Scientist: The target is an HTH arsR-type domain-containing protein from Planctomycetota.

Target sequence: MSDKKKSLLFQKQAEVAKAIAHPLRIAIIDFLKNGEQCVCDIAGYVGSERSNVSRHLSVMVNAGVLEYRKEGLKVMYKLKCVCILDFFSCVTDVLRQQATENKRLLKAI

Starting minibinder: SSIIERMVSAVINYDSSAPRKFRALLEELAKTAKGLEDLFVAVFIVFQQLMRSAEGEENEEERKAELRRNFKAFLRVLFRFVDELIAAQ

Predicted starting complex, target first:
Amino acid sequence: MSDKKKSLLFQKQAEVAKAIAHPLRIAIIDFLKNGEQCVCDIAGYVGSERSNVSRHLSVMVNAGVLEYRKEGLKVMYKLKCVCILDFFSCVTDVLRQQATENKRLLKAI
Amino acid sequence: SSIIERMVSAVINYDSSAPRKFRALLEELAKTAKGLEDLFVAVFIVFQQLMRSAEGEENEEERKAELRRNFKAFLRVLFRFVDELIAAQ
């Protein structure tokens, strides 16, 4: 049984985890692994309308997954926590290893 | 979720009794989308805690690399169990 301080921390961590448990948001995270990006470039990468991408970005900012800054007229988004990248890198490594073993799943991934 | 987190930690730390108890928990969680979401949340939280446990250590990067290898071994087992359970439904 965890104390109240640990329980509150776990609740915040769960909010972050829920905000990233979405295919579009995972694609956004993947694109941002290499640095800051604007909405137009993010929308292009994930193949979704800018308005839809903007809604997802807002959810991720509110949960503390992303942060943004203004650069002139552009809004630049970046990952707030490197730990998220580490987590998905581990997941991706395992998935790719399994796909290689199966050969039938090895494609342009 | 606290029970799920403890079980995930036990498996990662190679508690010899944990795999059978963890499989039983997975069977229950895999019955619903909510259960699988709870599992994902717990796994992510445990990973964050593992990485934080290495912060400030003298050999931080070597320790983190070891923890990542152990976590990946856990993920291989987890994904196989989940795939088997879903196929059995």
């Amino acid at each position: 049984m965890s104390d109240k301080k640990k329980s509150l921390l776990f609740q915040k961590q769960a909010e972050v985890a829920k905000a990233i448990a979405h295919p579009l948001r995972i694609a956004i995270i993947d694109f941002l692994k290499n640095g800051e990006q604007c909405v137009c470039d993010i929308a292009g990468y994930v193949g979704s309308e800018r308005s839809n991408v903007s809604r997802h970005l807002s959810v991720m900012v509110n949960a503390g997954v992303l942060e943004y800054r203004k650069e002139g007229l552009k809004v630049m988004y970046k990952l707030k926590c490197v730990c998220i990248l580490d987590f998905f890198s581990c997941v991706t490594d395992v998935l790719r290893q399994q796909a290689t073993e199966n050969k039938r799943l090895l494609k342009a991934i | 979720s606290s029970i799920i987190e403890r079980m995930v930690s036990a498996v990662i730390n190679y508690d010899s009794s944990a795999p059978r108890k963890f499989r039983a928990l997975l069977e229950e969680l895999a019955k619903t989308a909510k259960g699988l979401e709870d599992l994902f949340v717990a796994v992510f939280i445990v990973f964050q805690q593992l990485m934080r446990s290495a912060e400030g250590e003298e050999n931080e990067e070597e320790r983190k690399a070891e923890l990542r290898r152990n976590f990946k071994a856990f993920l291989r087992v987890l994904f196989r169990f989940v795939d088997e359970l879903i196929a059995a439904q």

Colleague: Every structure and binding outcome here is a computed prediction, not a measurement.

Scientist: What does K72Y do, in the binder's fourth helix?

Colleague: That mutant is predicted to bind more weakly. The binder's Lys72 lies against the target's Cys90 and Val94 and forms a salt bridge with Asp93. Tyrosine hydrogen-bonds to target Gln97 instead, which apparently doesn't make up for the lost charge pair. The starting design remains the current lead.

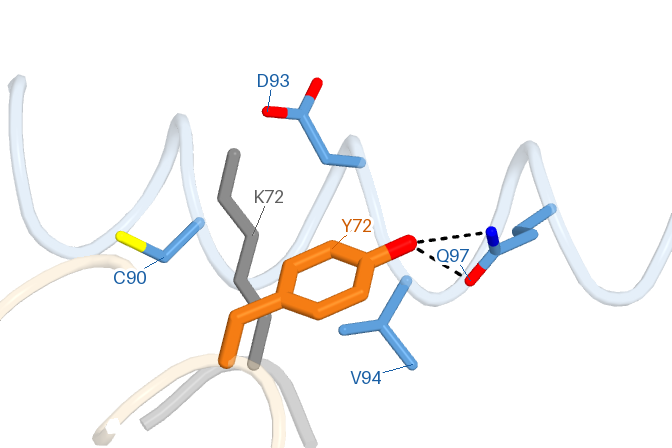
K72Y is shown with the old side chain gray, the new one orange, and target Cys90, Asp93, Val94 and Gln97 blue. The close-ups each come from a single predicted structure, whose polar contacts are dashed; the text counts only contacts that most of the models share.

Scientist: And F40Y, in the third helix?

Colleague: Predicted binding is about the same, so Phe40 stays. It rests on the target's Ala17, Ile20, Ala21 and Phe87, whereas the more polar tyrosine makes no lasting contact. A new salt bridge from binder Glu5 to target Lys6 may compensate.

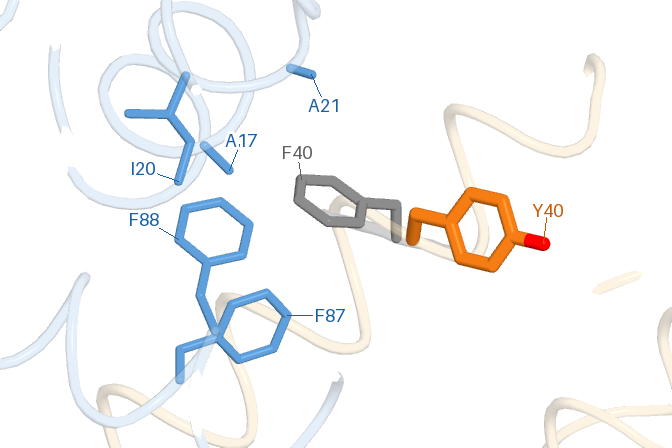
F40Y is shown with target Ala17, Ile20, Ala21, Phe87 and Phe88.

Scientist: What about R52W together with K72Y?

Colleague: The modelled interaction gets much weaker, with no reliable bound arrangement. The binder's Arg52, in the third helix, only grazes target Leu9 and Gln13. Since K72Y alone is milder, the bulky tryptophan probably adds to the damage, though it isn't seen on its own.

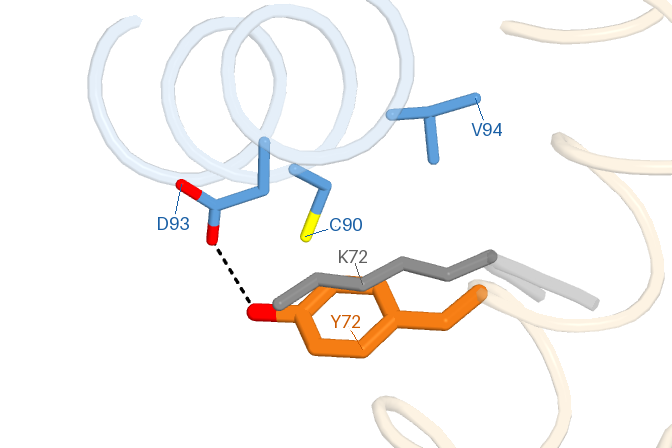
K72Y is shown with target Cys90, Asp93 and Val94.

Scientist: How does L75P fare?

Colleague: It is predicted to bind far more weakly, and its placement on the target is uncertain. The binder's Leu75 nestles against target Cys90, Val91 and Val94. Proline offers less hydrophobic surface and lacks a backbone hydrogen-bond donor, so it may distort the fourth helix at the interface.

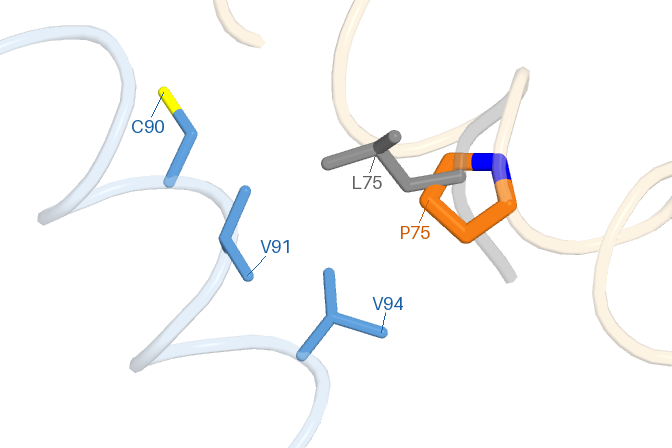
L75P is laid onto the earlier design's pose, beside target Cys90, Val91 and Val94.

Scientist: What happens with V43A?

Colleague: The modelled interaction becomes much weaker, and no convincing complex emerges. From the third helix, the binder's Val43 touches target Phe87. Alanine lacks valine's branches and may leave a cavity beside that ring.

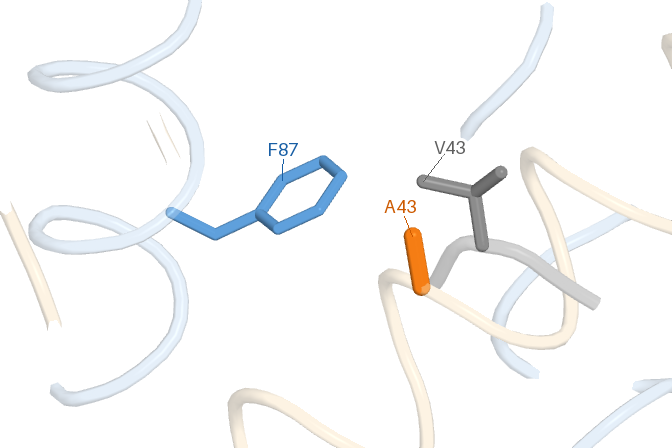
V43A is shown with target Phe87.

Scientist: And F47H, a turn further along?

Colleague: This mutant is predicted to bind more tightly and becomes the current lead. The binder's Phe47 lies across target Cys83, Asp86, Phe87 and Cys90. Histidine keeps a ring against Phe87 and hydrogen-bonds to Asp86, plausibly a better match for a spot where hydrophobic surface meets charge. Elsewhere, binder Ile4 and Ile45 reach target Phe10, and binder Glu5 pairs with target Lys6.

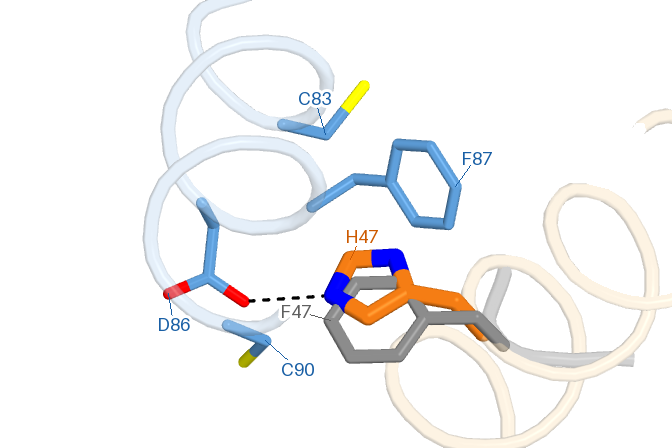
F47H is shown with target Cys83, Asp86, Phe87 and Cys90.

Scientist: What does H47F do alongside D83E?

Colleague: The modelled interaction gets weaker, so His47 stays. Phenylalanine cannot hydrogen-bond to target Asp86, and the contacts just gained by binder Ile4 and Glu5 disappear. The binder's new Glu83, in the fourth helix, merely brushes target Gln98. Given the previous mutant, the reversal is the likelier cause.

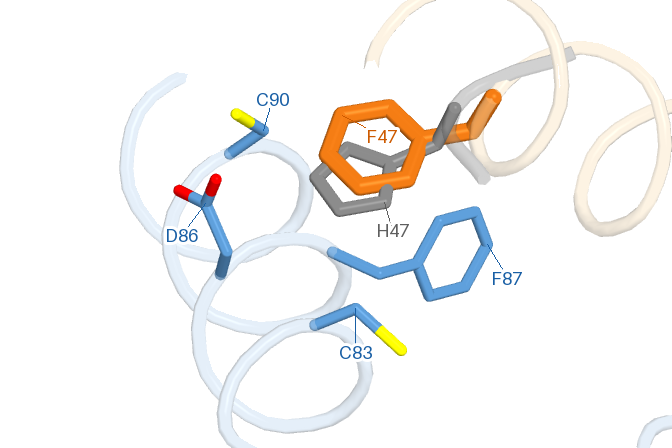
H47F is shown with target Cys83, Asp86, Phe87 and Cys90.

Scientist: How about V43A with His47 in the binder?

Colleague: It is again predicted to bind far more weakly, with no dependable docking. The histidine apparently cannot make up for valine's fit against target Phe87.

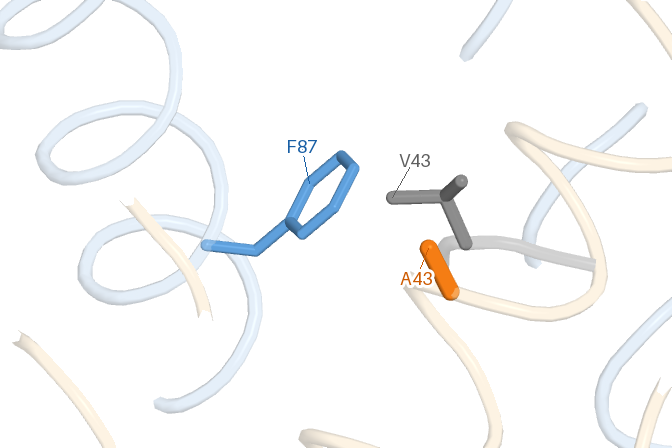
V43A is laid onto the earlier design's pose, beside target Phe87.

Scientist: And F40V with V41A?

Colleague: Together they make the modelled interaction weaker, and neither is kept. In the current lead, Phe40 covers target Ala17, Ala21 and Phe87, while binder Val41 meets target Ala14, Ala17 and Lys18. Their replacements only skim Ala21 and Ala17, respectively. This alanine-rich surface probably needs longer side chains to reach it, but the effects of the substitutions can't be separated.

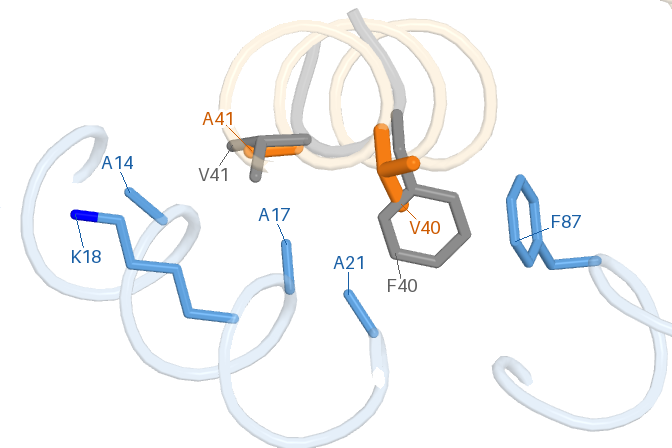
F40V and V41A are shown with target Ala14, Ala17, Lys18, Ala21 and Phe87.

Scientist: What about R68Y, in the fourth helix?

Colleague: That mutant is predicted to bind much more weakly. Tyrosine still touches target Asp86 and Cys90, but loses arginine's salt bridge to Asp86. Binder His47 also loses its hydrogen bond there, which suggests that covering this carboxylate without polar partners is costly.

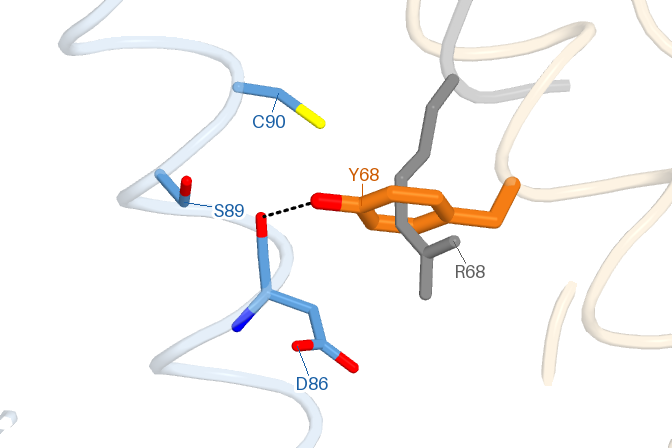
R68Y is shown with target Asp86, Ser89 and Cys90.

Scientist: How do I45S and H47Y do together?

Colleague: The modelled interaction gets far weaker, leaving no trustworthy structure. Serine would remove much of the surface that binder Ile45 presents to target Phe10, Gln13 and Ala14, and tyrosine may be too long for histidine's place beside target Asp86. Either or both could be responsible.

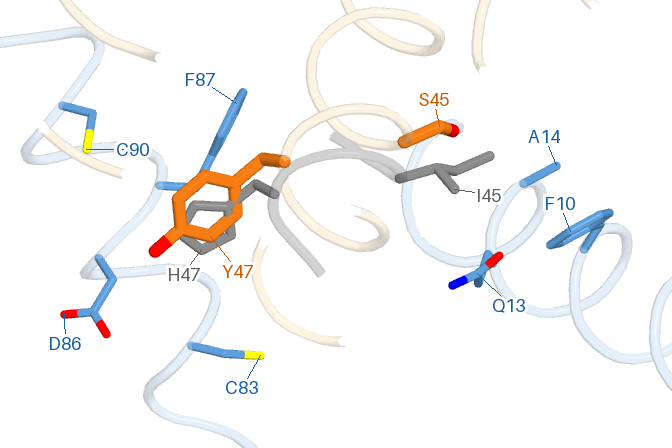
H47Y and I45S are shown with target Phe10, Gln13, Ala14, Cys83, Asp86, Phe87 and Cys90.

Scientist: And F44A?

Colleague: Predicted binding is much weaker. The binder's Phe44, in the third helix, fills a hydrophobic patch formed by target Val16, Ala17, Ile20, Ile84 and Phe87. Alanine reaches only Phe87, presumably leaving a hole in the middle of the interface.

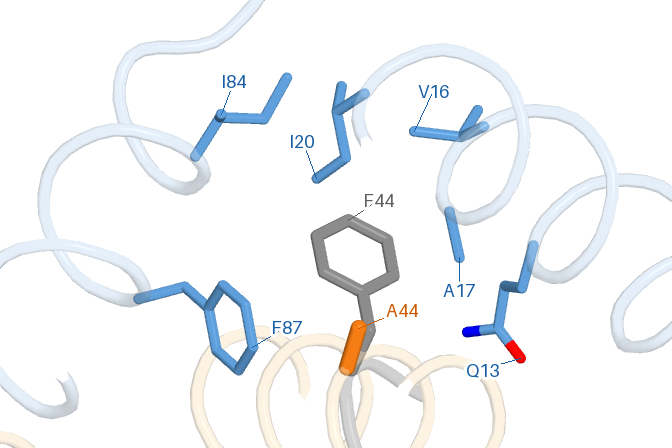
F44A is shown with target Gln13, Val16, Ala17, Ile20, Ile84 and Phe87.

Scientist: What comes of Q49E with R80P?

Colleague: The modelled interaction gets stronger, and both join the current lead. In the third helix, Glu49 keeps glutamine's contact with target Phe10 but drops its hydrogen bond to Gln13. Late in the fourth, Pro80 settles against target Gln98, which arginine hardly reaches. These small shifts don't clearly explain the gain, and neither substitution can take the credit alone.

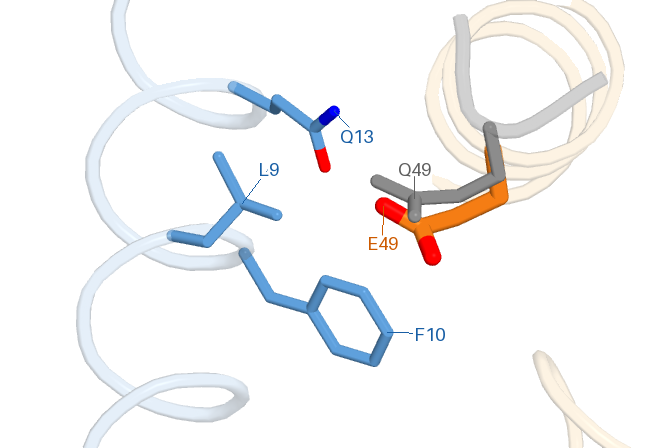
Q49E is shown with target Leu9, Phe10 and Gln13.

Scientist: And V43A on this background?

Colleague: Once more it is predicted to bind far more weakly, without a credible complex. Valine's contact with target Phe87 looks modest, but it may also brace the neighboring binder side chains around that ring.

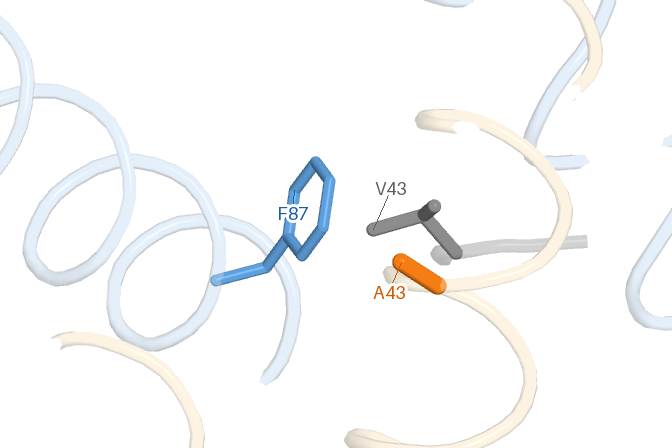
V43A is laid onto the earlier design's pose, beside target Phe87.

Scientist: What does L39Y do?

Colleague: It is predicted to bind more tightly, making it the current lead. Neither leucine nor tyrosine at this third-helix position stays in touch with the target, so the effect is probably indirect. Binder Glu5, Lys72 and Leu75 gain contacts with target Phe10, Asp93 and Cys90, respectively, while binder Phe79 leaves target Val91 and binder Pro80 leaves target Gln98. The helices may sit a little differently.

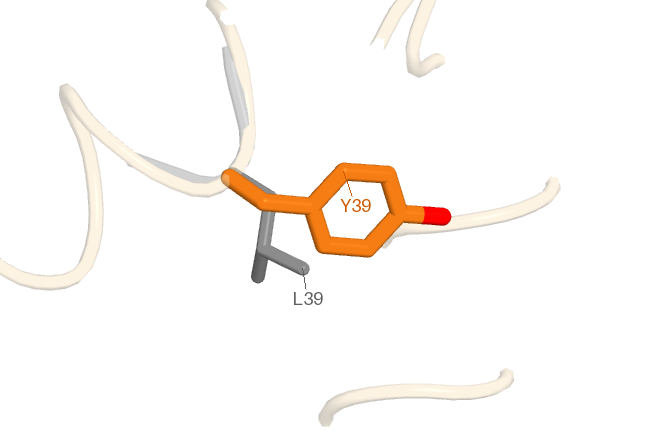
L39Y is shown with no target residue close enough to be drawn.

Scientist: How about I45Y?

Colleague: The modelled interaction gets much weaker. Tyrosine retains isoleucine's contacts with target Phe10 and Gln13 but loses Ala14, and binder Glu5 and Glu49 both come away from Phe10. The large ring may crowd a space that suits a compact, branched side chain.

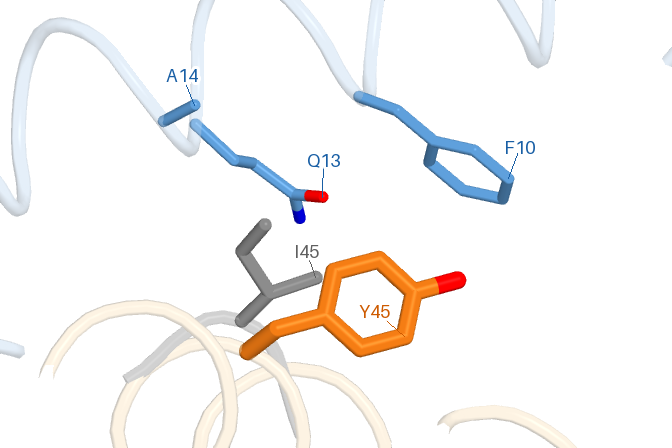
I45Y is shown with target Phe10, Gln13 and Ala14.

Scientist: And L75I?

Colleague: Predicted binding is essentially unchanged, and Leu75 stays. Isoleucine holds on to target Val94 while giving up Cys90 and Val91. That tolerance suggests the trouble with proline here lies more in the backbone than in lost contacts.

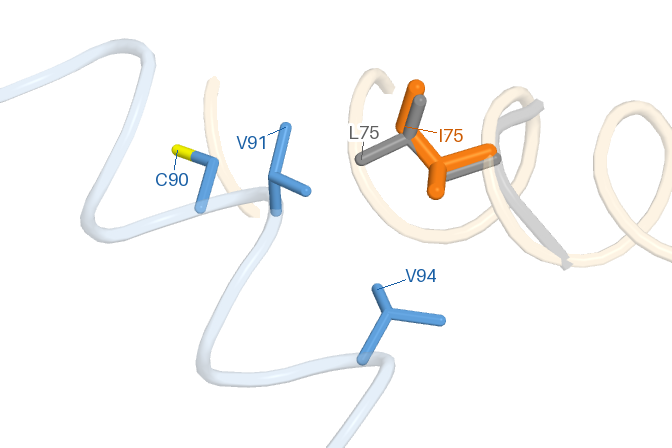
L75I is shown with target Cys90, Val91 and Val94.

Scientist: What about F44M with F79W?

Colleague: This mutant is predicted to bind more weakly. Methionine keeps most of binder Phe44's hydrophobic contacts but misses target Val16. In the fourth helix, Phe79 spans target Val94, Leu95 and Gln98, whereas tryptophan meets only Leu95. Either may fit less well, despite a new hydrogen bond from binder Gln48 to target Gln13.

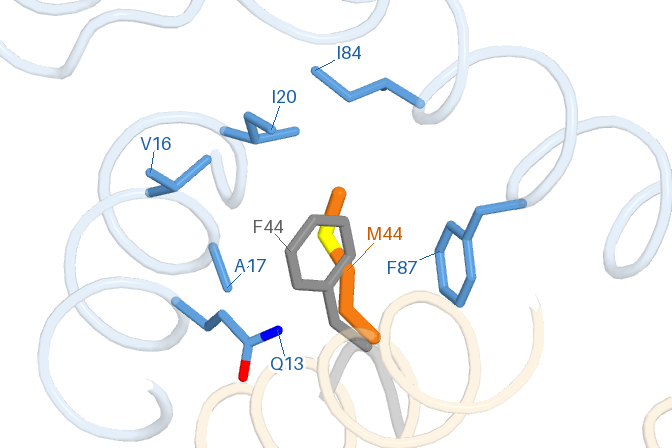
F44M is shown with target Gln13, Val16, Ala17, Ile20, Ile84 and Phe87.

Scientist: Which design is best overall?

Colleague: The one carrying L39Y, F47H, Q49E and R80P. It is predicted to bind far more tightly than the start, with a confidently modelled interface.

Its sequence is: SSIIERMVSAVINYDSSAPRKFRALLEELAKTAKGLEDYFVAVFIVHQELMRSAEGEENEEERKAELRRNFKAFLRVLFPFVDELIAAQ

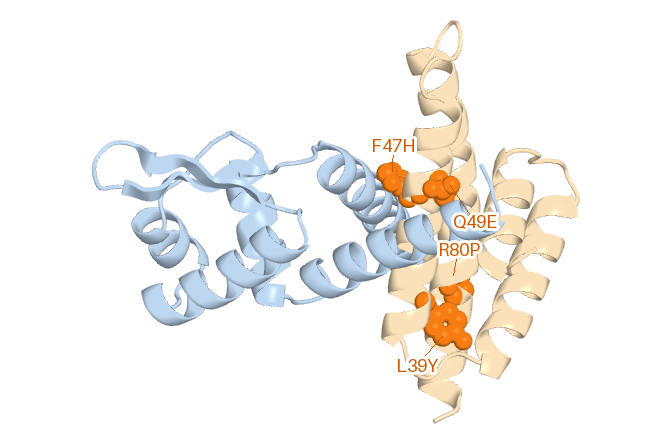
The final complex is shown with the target pale blue, the binder pale orange, and side chains that differ from the start as orange spheres.

Scientist: So what does this target want from a binder?

Colleague: The predictions favor a closely fitted hydrophobic face on the binder's third helix: a large ring at 44 between target Val16, Ile20, Ile84 and Phe87, valine at 43 against Phe87, and isoleucine at 45 beside target Phe10 and Ala14. The fourth helix extends that face toward target Val94 with Phe79 and either leucine or isoleucine at 75.

They also favor polar partners for the target's acids: binder His47 and Arg68 for Asp86, and binder Lys72 for Asp93. The binder's Tyr39, and Glu49 with Pro80, help for less clear reasons.

They argue against alanine at binder positions 43 or 44, shrinking 40 and 41 together, tyrosine at 45, and trading the positive charges at 68 or 72 for tyrosine. Proline depends on its place: it is tolerated at 80, toward the edge of the interface, but strongly disfavored at 75, within it.